Mutations at the interface of a nanobody with a bacterial fibronectin type-III domain-containing protein

The starting design was a 122-residue nanobody (VHH) that could not be placed reliably on its target, a bacterial fibronectin type-III domain-containing protein. All structures and effects on binding came from a computational model's assessment of the interface, and none was measured.

Target, possibly a single domain of the protein: MAVSFGVFGTDTMDKIGVYSLRIESEIAPNKWIEEFTVYGSSDPDTFYAMDTIQHGGDFYFDGMPGVKYRAVMVAYAKNASGYEYSKEMACTGRYCE

Starting design: AVQLQASGGGFVQPGGSLRLSCAASGFSEYNNEVNWFRQAPGKEREFVSEIDLGTGYTYYADSVKGRFTISRDNSKNTVYLQMNSLRAEDTATYYCAKPGEPYGDDAGYTYWGQGTQVTVSS

Predicted starting complex, target first:
Amino acid sequence: MAVSFGVFGTDTMDKIGVYSLRIESEIAPNKWIEEFTVYGSSDPDTFYAMDTIQHGGDFYFDGMPGVKYRAVMVAYAKNASGYEYSKEMACTGRYCE
Amino acid sequence: AVQLQASGGGFVQPGGSLRLSCAASGFSEYNNEVNWFRQAPGKEREFVSEIDLGTGYTYYADSVKGRFTISRDNSKNTVYLQMNSLRAEDTATYYCAKPGEPYGDDAGYTYWGQGTQVTVSS
């Protein structure tokens, strides 16, 4: 199962990407539980880029067929002024085939 | 509380070496990043190097690649910046910094250490 992500900065950033990506499953209508969280620091080549305005890619995980999953992202960027983290951003849920 | 203390600056001739230290405290399981930035008089502050204390992953600005090495002491939360082949353009106040807690009240905040002066001159 694939999750596509994209992060845009206001200008060229020293580092930009995904701080965390929480994978949740729907156990009842609109009731979500955490399955796991991957942190960008655990796979920086996938989740981070240096000296650029944007970064995007795909994250793959093994889901259970018939289960609905969503991803909740916290984005990350830094420049000479400091660090920025986004609010949590959830995608639309999708069934695993 | 987060505390950062940078030290090890000084005067050095071009081609010389210095080693900066940043003693850091107040880390959590979610916040292990330590950075070096520098600012020369009349210039904007710029990124120099980063280390993640949890993974050991490192990054360098292009201007210092091959000359500077960032490292850590795993038994103490101390980060080092080994600066070799120093040039006049490396003259700046060097700061270590870390981010606030991403899920806490200090999200989006940056903790800055006291600066340490590096002067490269003949």

Numbering is sequential along each chain and follows no antibody scheme. Target residues are always labelled as such, and all others belong to the binder.

Round 1. P to I at position 99 and T to K at position 110, both in CDR3, were together predicted to impair binding. Neither the variant nor its parent had a dependable pose, so contacts could not explain the difference. The starting design remained the running best.

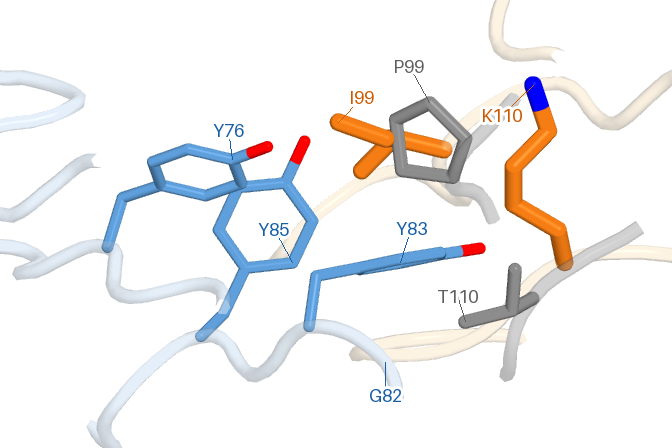
P to I at position 99 and T to K at position 110 near target Y76, G82, Y83 and Y85, with old side chains gray, new ones orange and target residues blue. In every panel, a dashed line is a polar contact in that particular model; a bond that most other predictions lack is treated as absent in the text.

Round 2. G to N at position 108 in CDR3 was predicted to improve binding, and the variant became the running best. The nanobody now took up a defined position, with N108 hydrogen bonded to the backbone of target Y85, a strand residue. Asparagine supplies an amide side chain and is less flexible than glycine, and either property may have helped settle the loop.

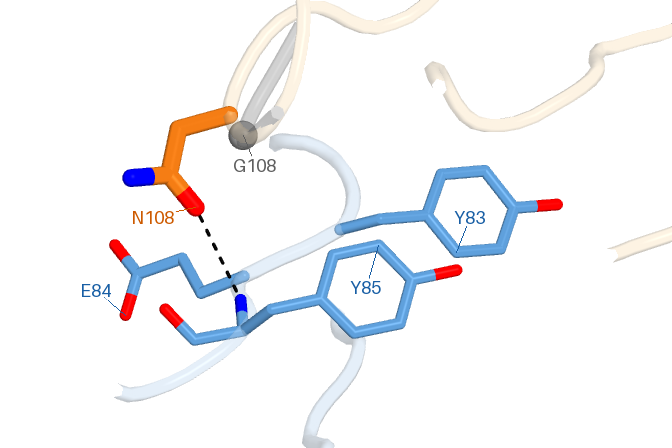
G to N at position 108, with target Y83, E84 and Y85.

Round 3. With N to Y at position 35 in CDR1 and P to Y at position 99, predicted binding was far weaker, and the pair was dropped. N35 had hydrogen bonded to target K78 and Y83, while P99 had rested against target Y83 and Y85. The variant could not be placed reliably. Large rings may have crowded this patch, although neither mutation was tested alone.

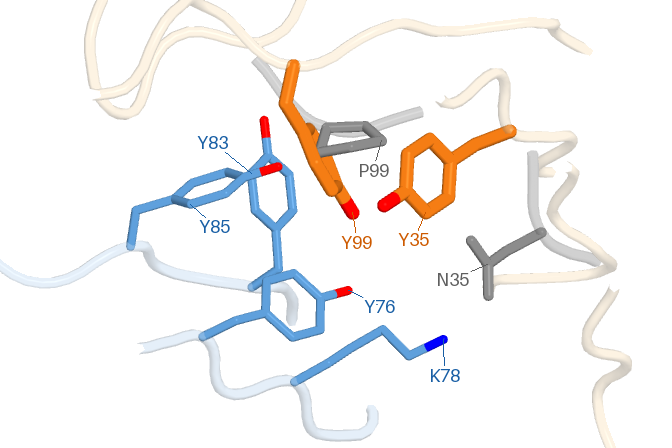
N to Y at position 35 and P to Y at position 99, with target Y76, K78, Y83 and Y85.

Round 4. Y to W at position 103 in CDR3 left predicted binding about the same and was not kept. Y103 had lain against target V74 and E88, hydrogen bonding to the glutamate. W103 retained that bond and packed against target Y19 and V74. The site appeared to accept either aromatic hydrogen bond donor, and new contacts elsewhere brought no net gain.

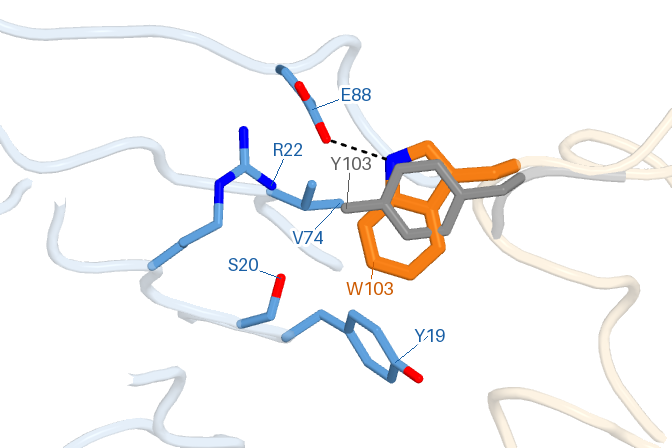
Y to W at position 103, with target Y19, S20, R22, V74 and E88.

Round 5. P to S at position 99 scored below the running best and was discarded. Proline had sat against target Y83 and Y85, whereas with serine the pose became uncertain. A proline ring fits well against aromatic side chains and stiffens a loop, and the small, polar serine probably replaced neither function.

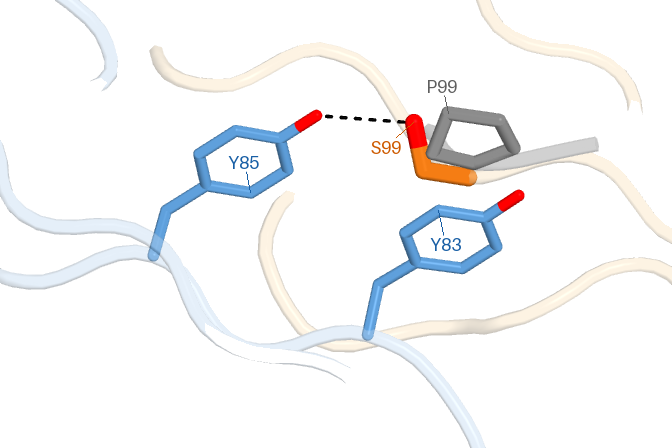
P to S at position 99, with target Y83 and Y85.

Round 6. A variant with G to P at position 100 and A to V at position 107, both in CDR3, was predicted to bind more tightly and became the running best. Both old residues had only grazed target Y85. P100 packed against target Y83 and Y85 and hydrogen bonded to the latter through its own backbone, while V107 also leaned on target Y85. Nearby, P99 exchanged its contact with target Y85 for target Y76. Fuller nonpolar coverage of the tyrosines was a plausible source of the joint gain.

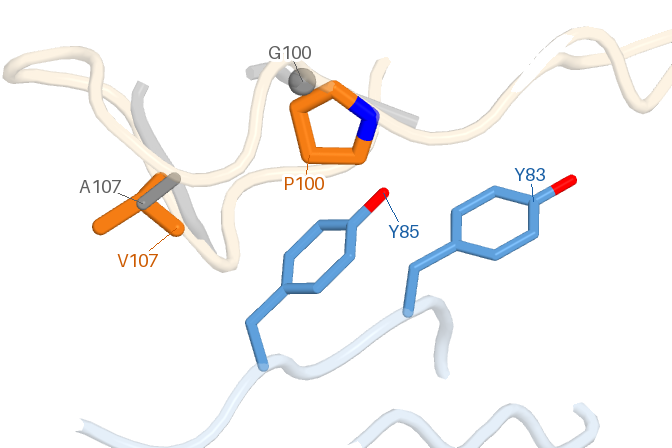
G to P at position 100 and A to V at position 107, with target Y83 and Y85.

Round 7. Y to V at position 30 and N to F at position 35, both in CDR1, were expected to hurt binding severely and were not retained. Y30 had made only glancing contact with target Y19, but N35 had both packed against and hydrogen bonded to target K78 and Y83. No trustworthy pose remained. The bulky phenylalanine, unable to make those bonds, was the likelier cause, though it was not isolated.

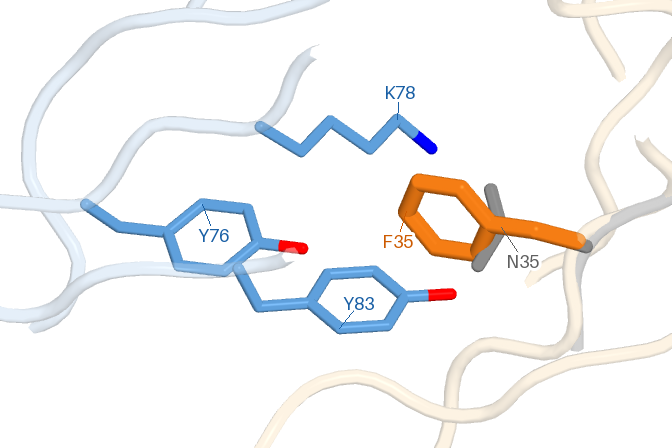
N to F at position 35, overlaid on the earlier design's pose, with target Y76, K78 and Y83.

Round 8. N to S at position 31 in CDR1, with N to Q at position 35, scored far below the running best and was set aside. N31 had hydrogen bonded to target Y85, and N35 to target K78 and Y83, but the variant's placement was unresolved. Glutamine keeps the amide, so its extra length may have been the difficulty, as may the shortening at position 31.

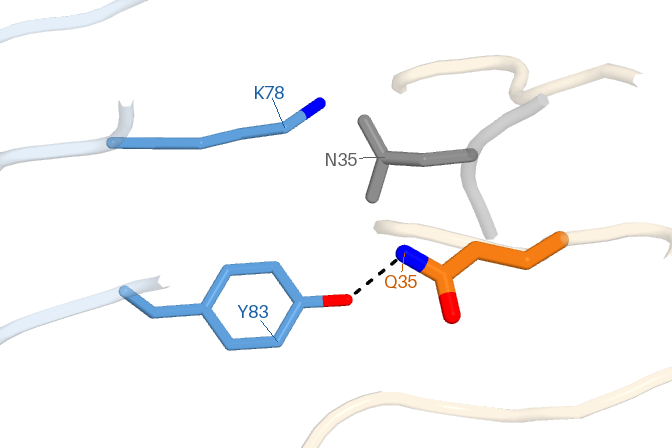
N to Q at position 35, with target K78 and Y83.

Round 9. Reverting P to G at position 100 was predicted to impair binding, so proline stayed. Glycine gave up the packing against target Y83 and Y85 and the backbone hydrogen bond, and N31 lost its bond to target Y85. A new contact between T55 and target S41 evidently did not compensate. This single mutation indicated that P100 contributed in this background.

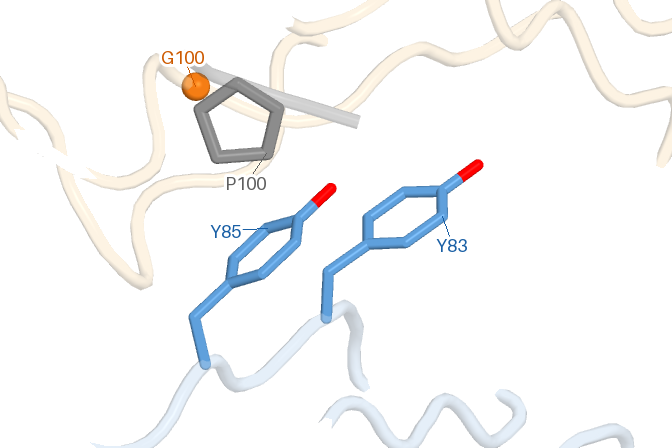
P to G at position 100, with target Y83 and Y85.

Round 10. After E to L at position 50 in CDR2 and T to Y at position 110, predicted binding was much weaker, and neither was kept. E50 had formed salt bridges with target K15 and K78. T110 had fitted against target G82 and Y83, hydrogen bonding to the latter's backbone. The variant had no reliable pose, perhaps because leucine could not pair with the lysines, because tyrosine was too large beside the strand, or both.

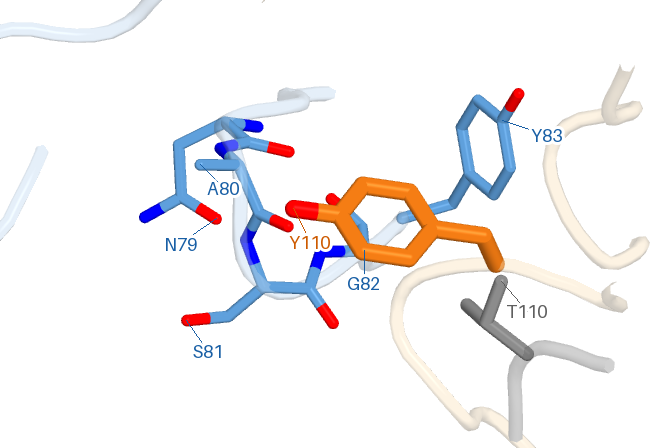
T to Y at position 110, overlaid on the earlier design's pose, with target N79, A80, S81, G82 and Y83.

Round 11. N to D at position 35 was expected to help binding and entered the running best. Aspartate preserved the packing against target K78 and Y83 and the hydrogen bond to the tyrosine, while the bond to the lysine became a salt bridge. Adding a complementary charge with almost no change in shape probably explained the gain, which came despite F37 losing contact with target A80.

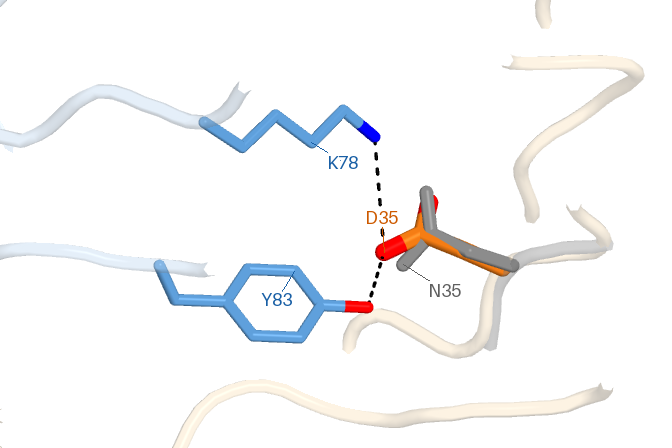
N to D at position 35, with target K78 and Y83.

Round 12. Y to R at position 57 in CDR2 scored about level with the running best and was not adopted. Like tyrosine, arginine lay against target P44 in a helical segment, and it added a salt bridge to target D45. The cost of removing water from the charged groups may have offset their attraction.

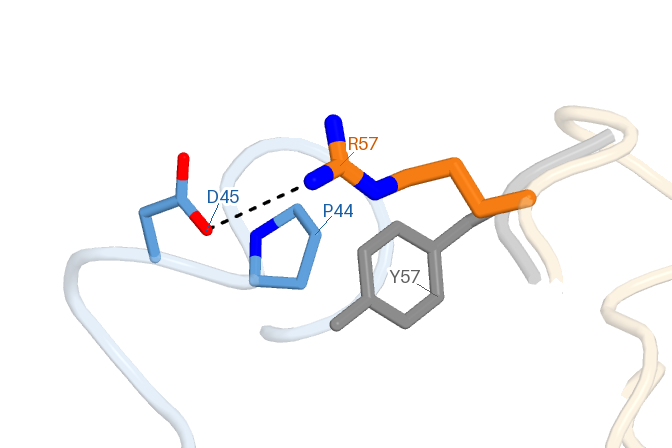
Y to R at position 57, with target P44 and D45.

Round 13. P to G at position 100, now in the presence of D35, left predicted binding essentially unchanged, and the running best was retained. Proline's contacts with target Y83 and Y85 again shrank to a light touch on the latter. Elsewhere, E33 lost a salt bridge to target K15 but gained packing against target Y83, and F37 regained target A80. The value of P100 thus appeared to depend on the surrounding sequence.

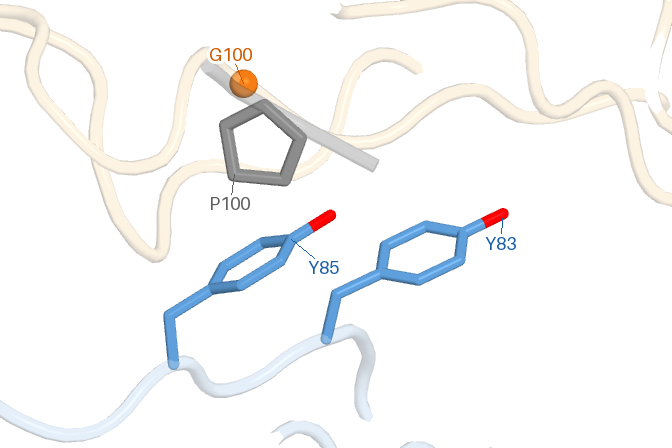
P to G at position 100, with target Y83 and Y85.

Round 14. The variant carrying Y to D at position 57 and K to M at position 98 in CDR3 was predicted to bind more weakly and was dropped. D57 scarcely reached target P44, where tyrosine had packed, and position 98 remained marginal to target Y83. Framework R45 also lost its hydrogen bond to the backbone of target A80. Reduced packing and a negative charge in the vicinity of target D45 may have contributed, but an effect of M98 could not be excluded.

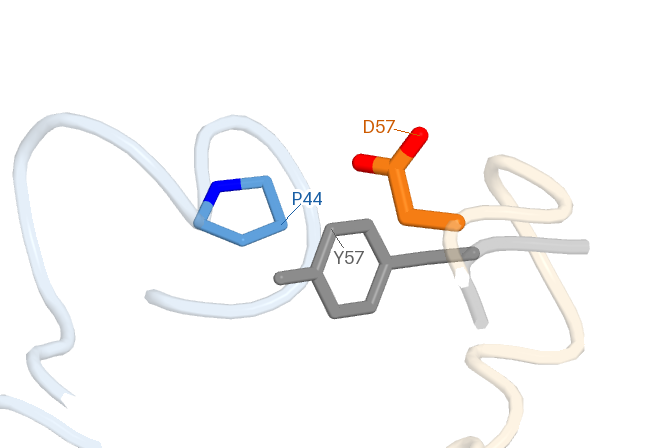
Y to D at position 57, with target P44.

Round 15. D to Q at position 35 and T to L at position 110 were predicted to impair binding greatly, and both were discarded. D35 had paired with target K78, and T110 had bonded to the backbone of target Y83, but the variant could not be positioned with any certainty. Lost charge, a lost hydroxyl or added bulk could each have been responsible.

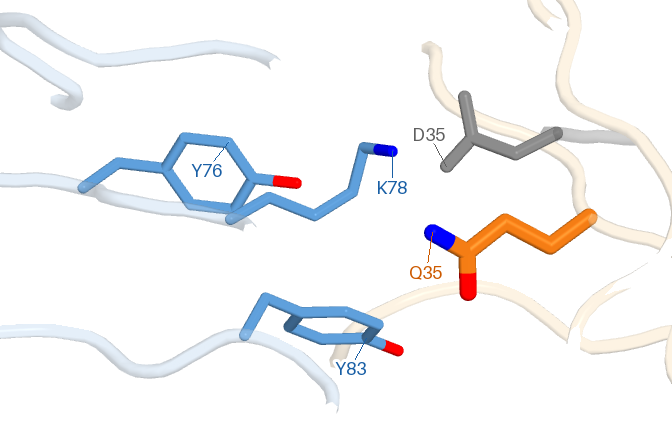
D to Q at position 35, with target Y76, K78 and Y83.

Round 16. Y to R at position 57 combined with P to G at position 100 scored above the running best and replaced it. R57 kept the contact with target P44 and added the salt bridge to target D45, while G100 traded proline's packing for slight contact with target Y85. Y30, E33 and F37 gained packing against target Y39, Y83 and A80, respectively, although some contacts were lost, including the bridge from E33 to target K15. Each mutation had been neutral alone in this background. A more flexible CDR3 may have let the nanobody settle around the new salt bridge, but the contacts did not establish this.

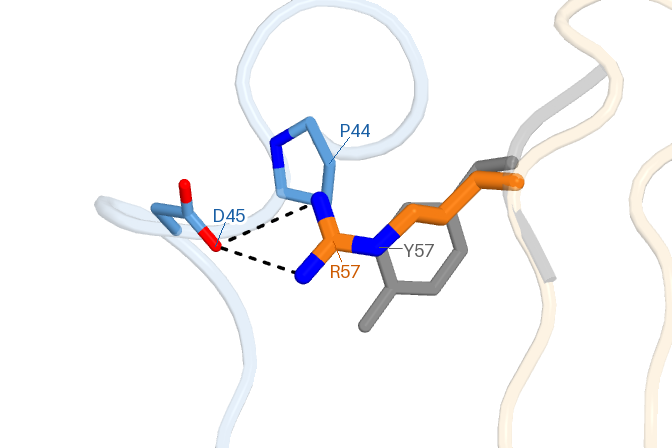
Y to R at position 57, with target P44 and D45.

Round 17. With E to D at position 33 in CDR1 and Y to R at position 59 in CDR2, predicted binding was far weaker, and the running best stood. D33 kept the hydrogen bond to target Y76 and salt bridge to target K78 and added a bridge to target K15, but lost glutamate's packing against the tyrosines. Y59 had lain against target K15 and M50. R59 kept the methionine contact and bonded to the backbone of target D14, but brought positive charge close to target K78. Repulsion there, along with lost framework contacts from R45 and F47, may have outweighed the new polar interactions.

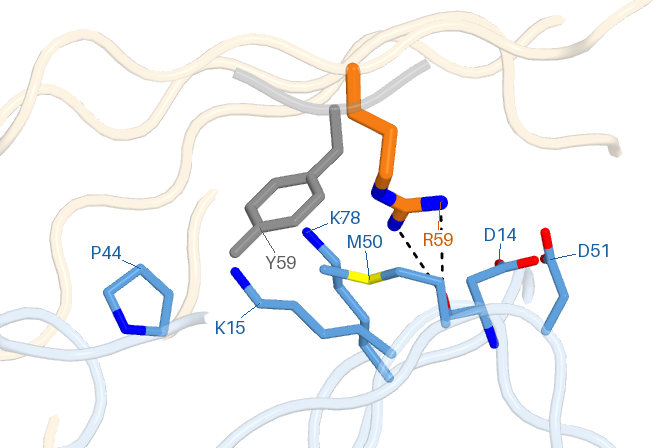
Y to R at position 59, with target D14, K15, P44, M50, D51 and K78.

Round 18. T to Y at position 55 in CDR2 and P to L at position 99 scored far below the running best and were not kept. T55 had only brushed target S41, whereas P99 had packed against target Y83 and Y85. The variant lacked a dependable pose. Loss of proline's compact, rigid ring would fit the other results at position 99, though the bulk of Y55 may also have mattered.

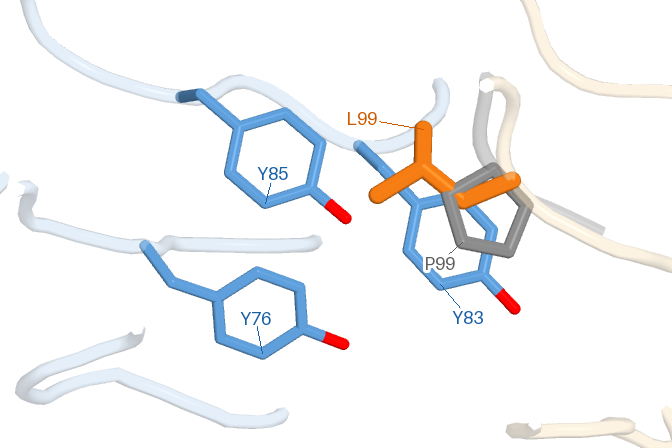
P to L at position 99, with target Y76, Y83 and Y85.

The best design overall came from round 16. It carried N to D at position 35, Y to R at position 57, A to V at position 107 and G to N at position 108, with position 100 back at glycine. Its interface was modelled with confidence, and its predicted binding was far stronger than that of the starting design.

Final design: AVQLQASGGGFVQPGGSLRLSCAASGFSEYNNEVDWFRQAPGKEREFVSEIDLGTGRTYYADSVKGRFTISRDNSKNTVYLQMNSLRAEDTATYYCAKPGEPYGDDVNYTYWGQGTQVTVSS

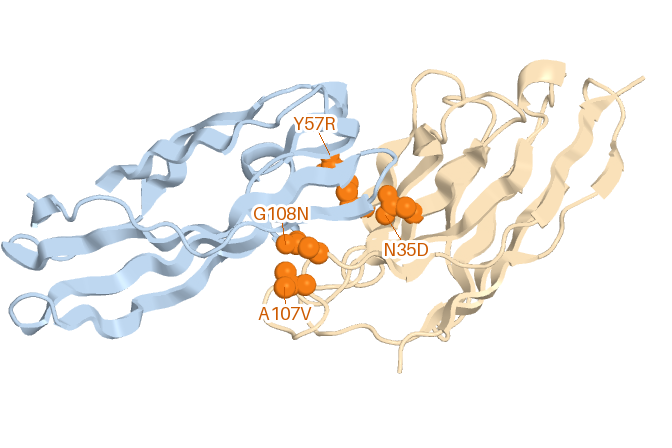
The final complex, with the target pale blue, the binder pale orange and side chains that differ from the start as orange spheres.

The predictions favored a binder that met target K15 and K78 with acidic side chains, at positions 33, 35 and 50, and covered the strand bearing target Y83 and Y85. On that strand they favored compact nonpolar packing from P99, P102 and V107, with small polar residues, N108 and T110, bonding to the target backbone. Single mutations directly supported D35, P99 and N108, while the other assignments rested on paired mutations or contacts alone. Framework F37, R45 and F47 extended the modelled interface, position 103 accepted tyrosine or tryptophan, and arginine at position 57, facing target D45, was favored when accompanied by G100. The predictions argued against replacing P99 and, less directly, against larger side chains at positions 35 and 110, removing the acid at position 50, introducing one at position 57, or placing positive charge near target K78.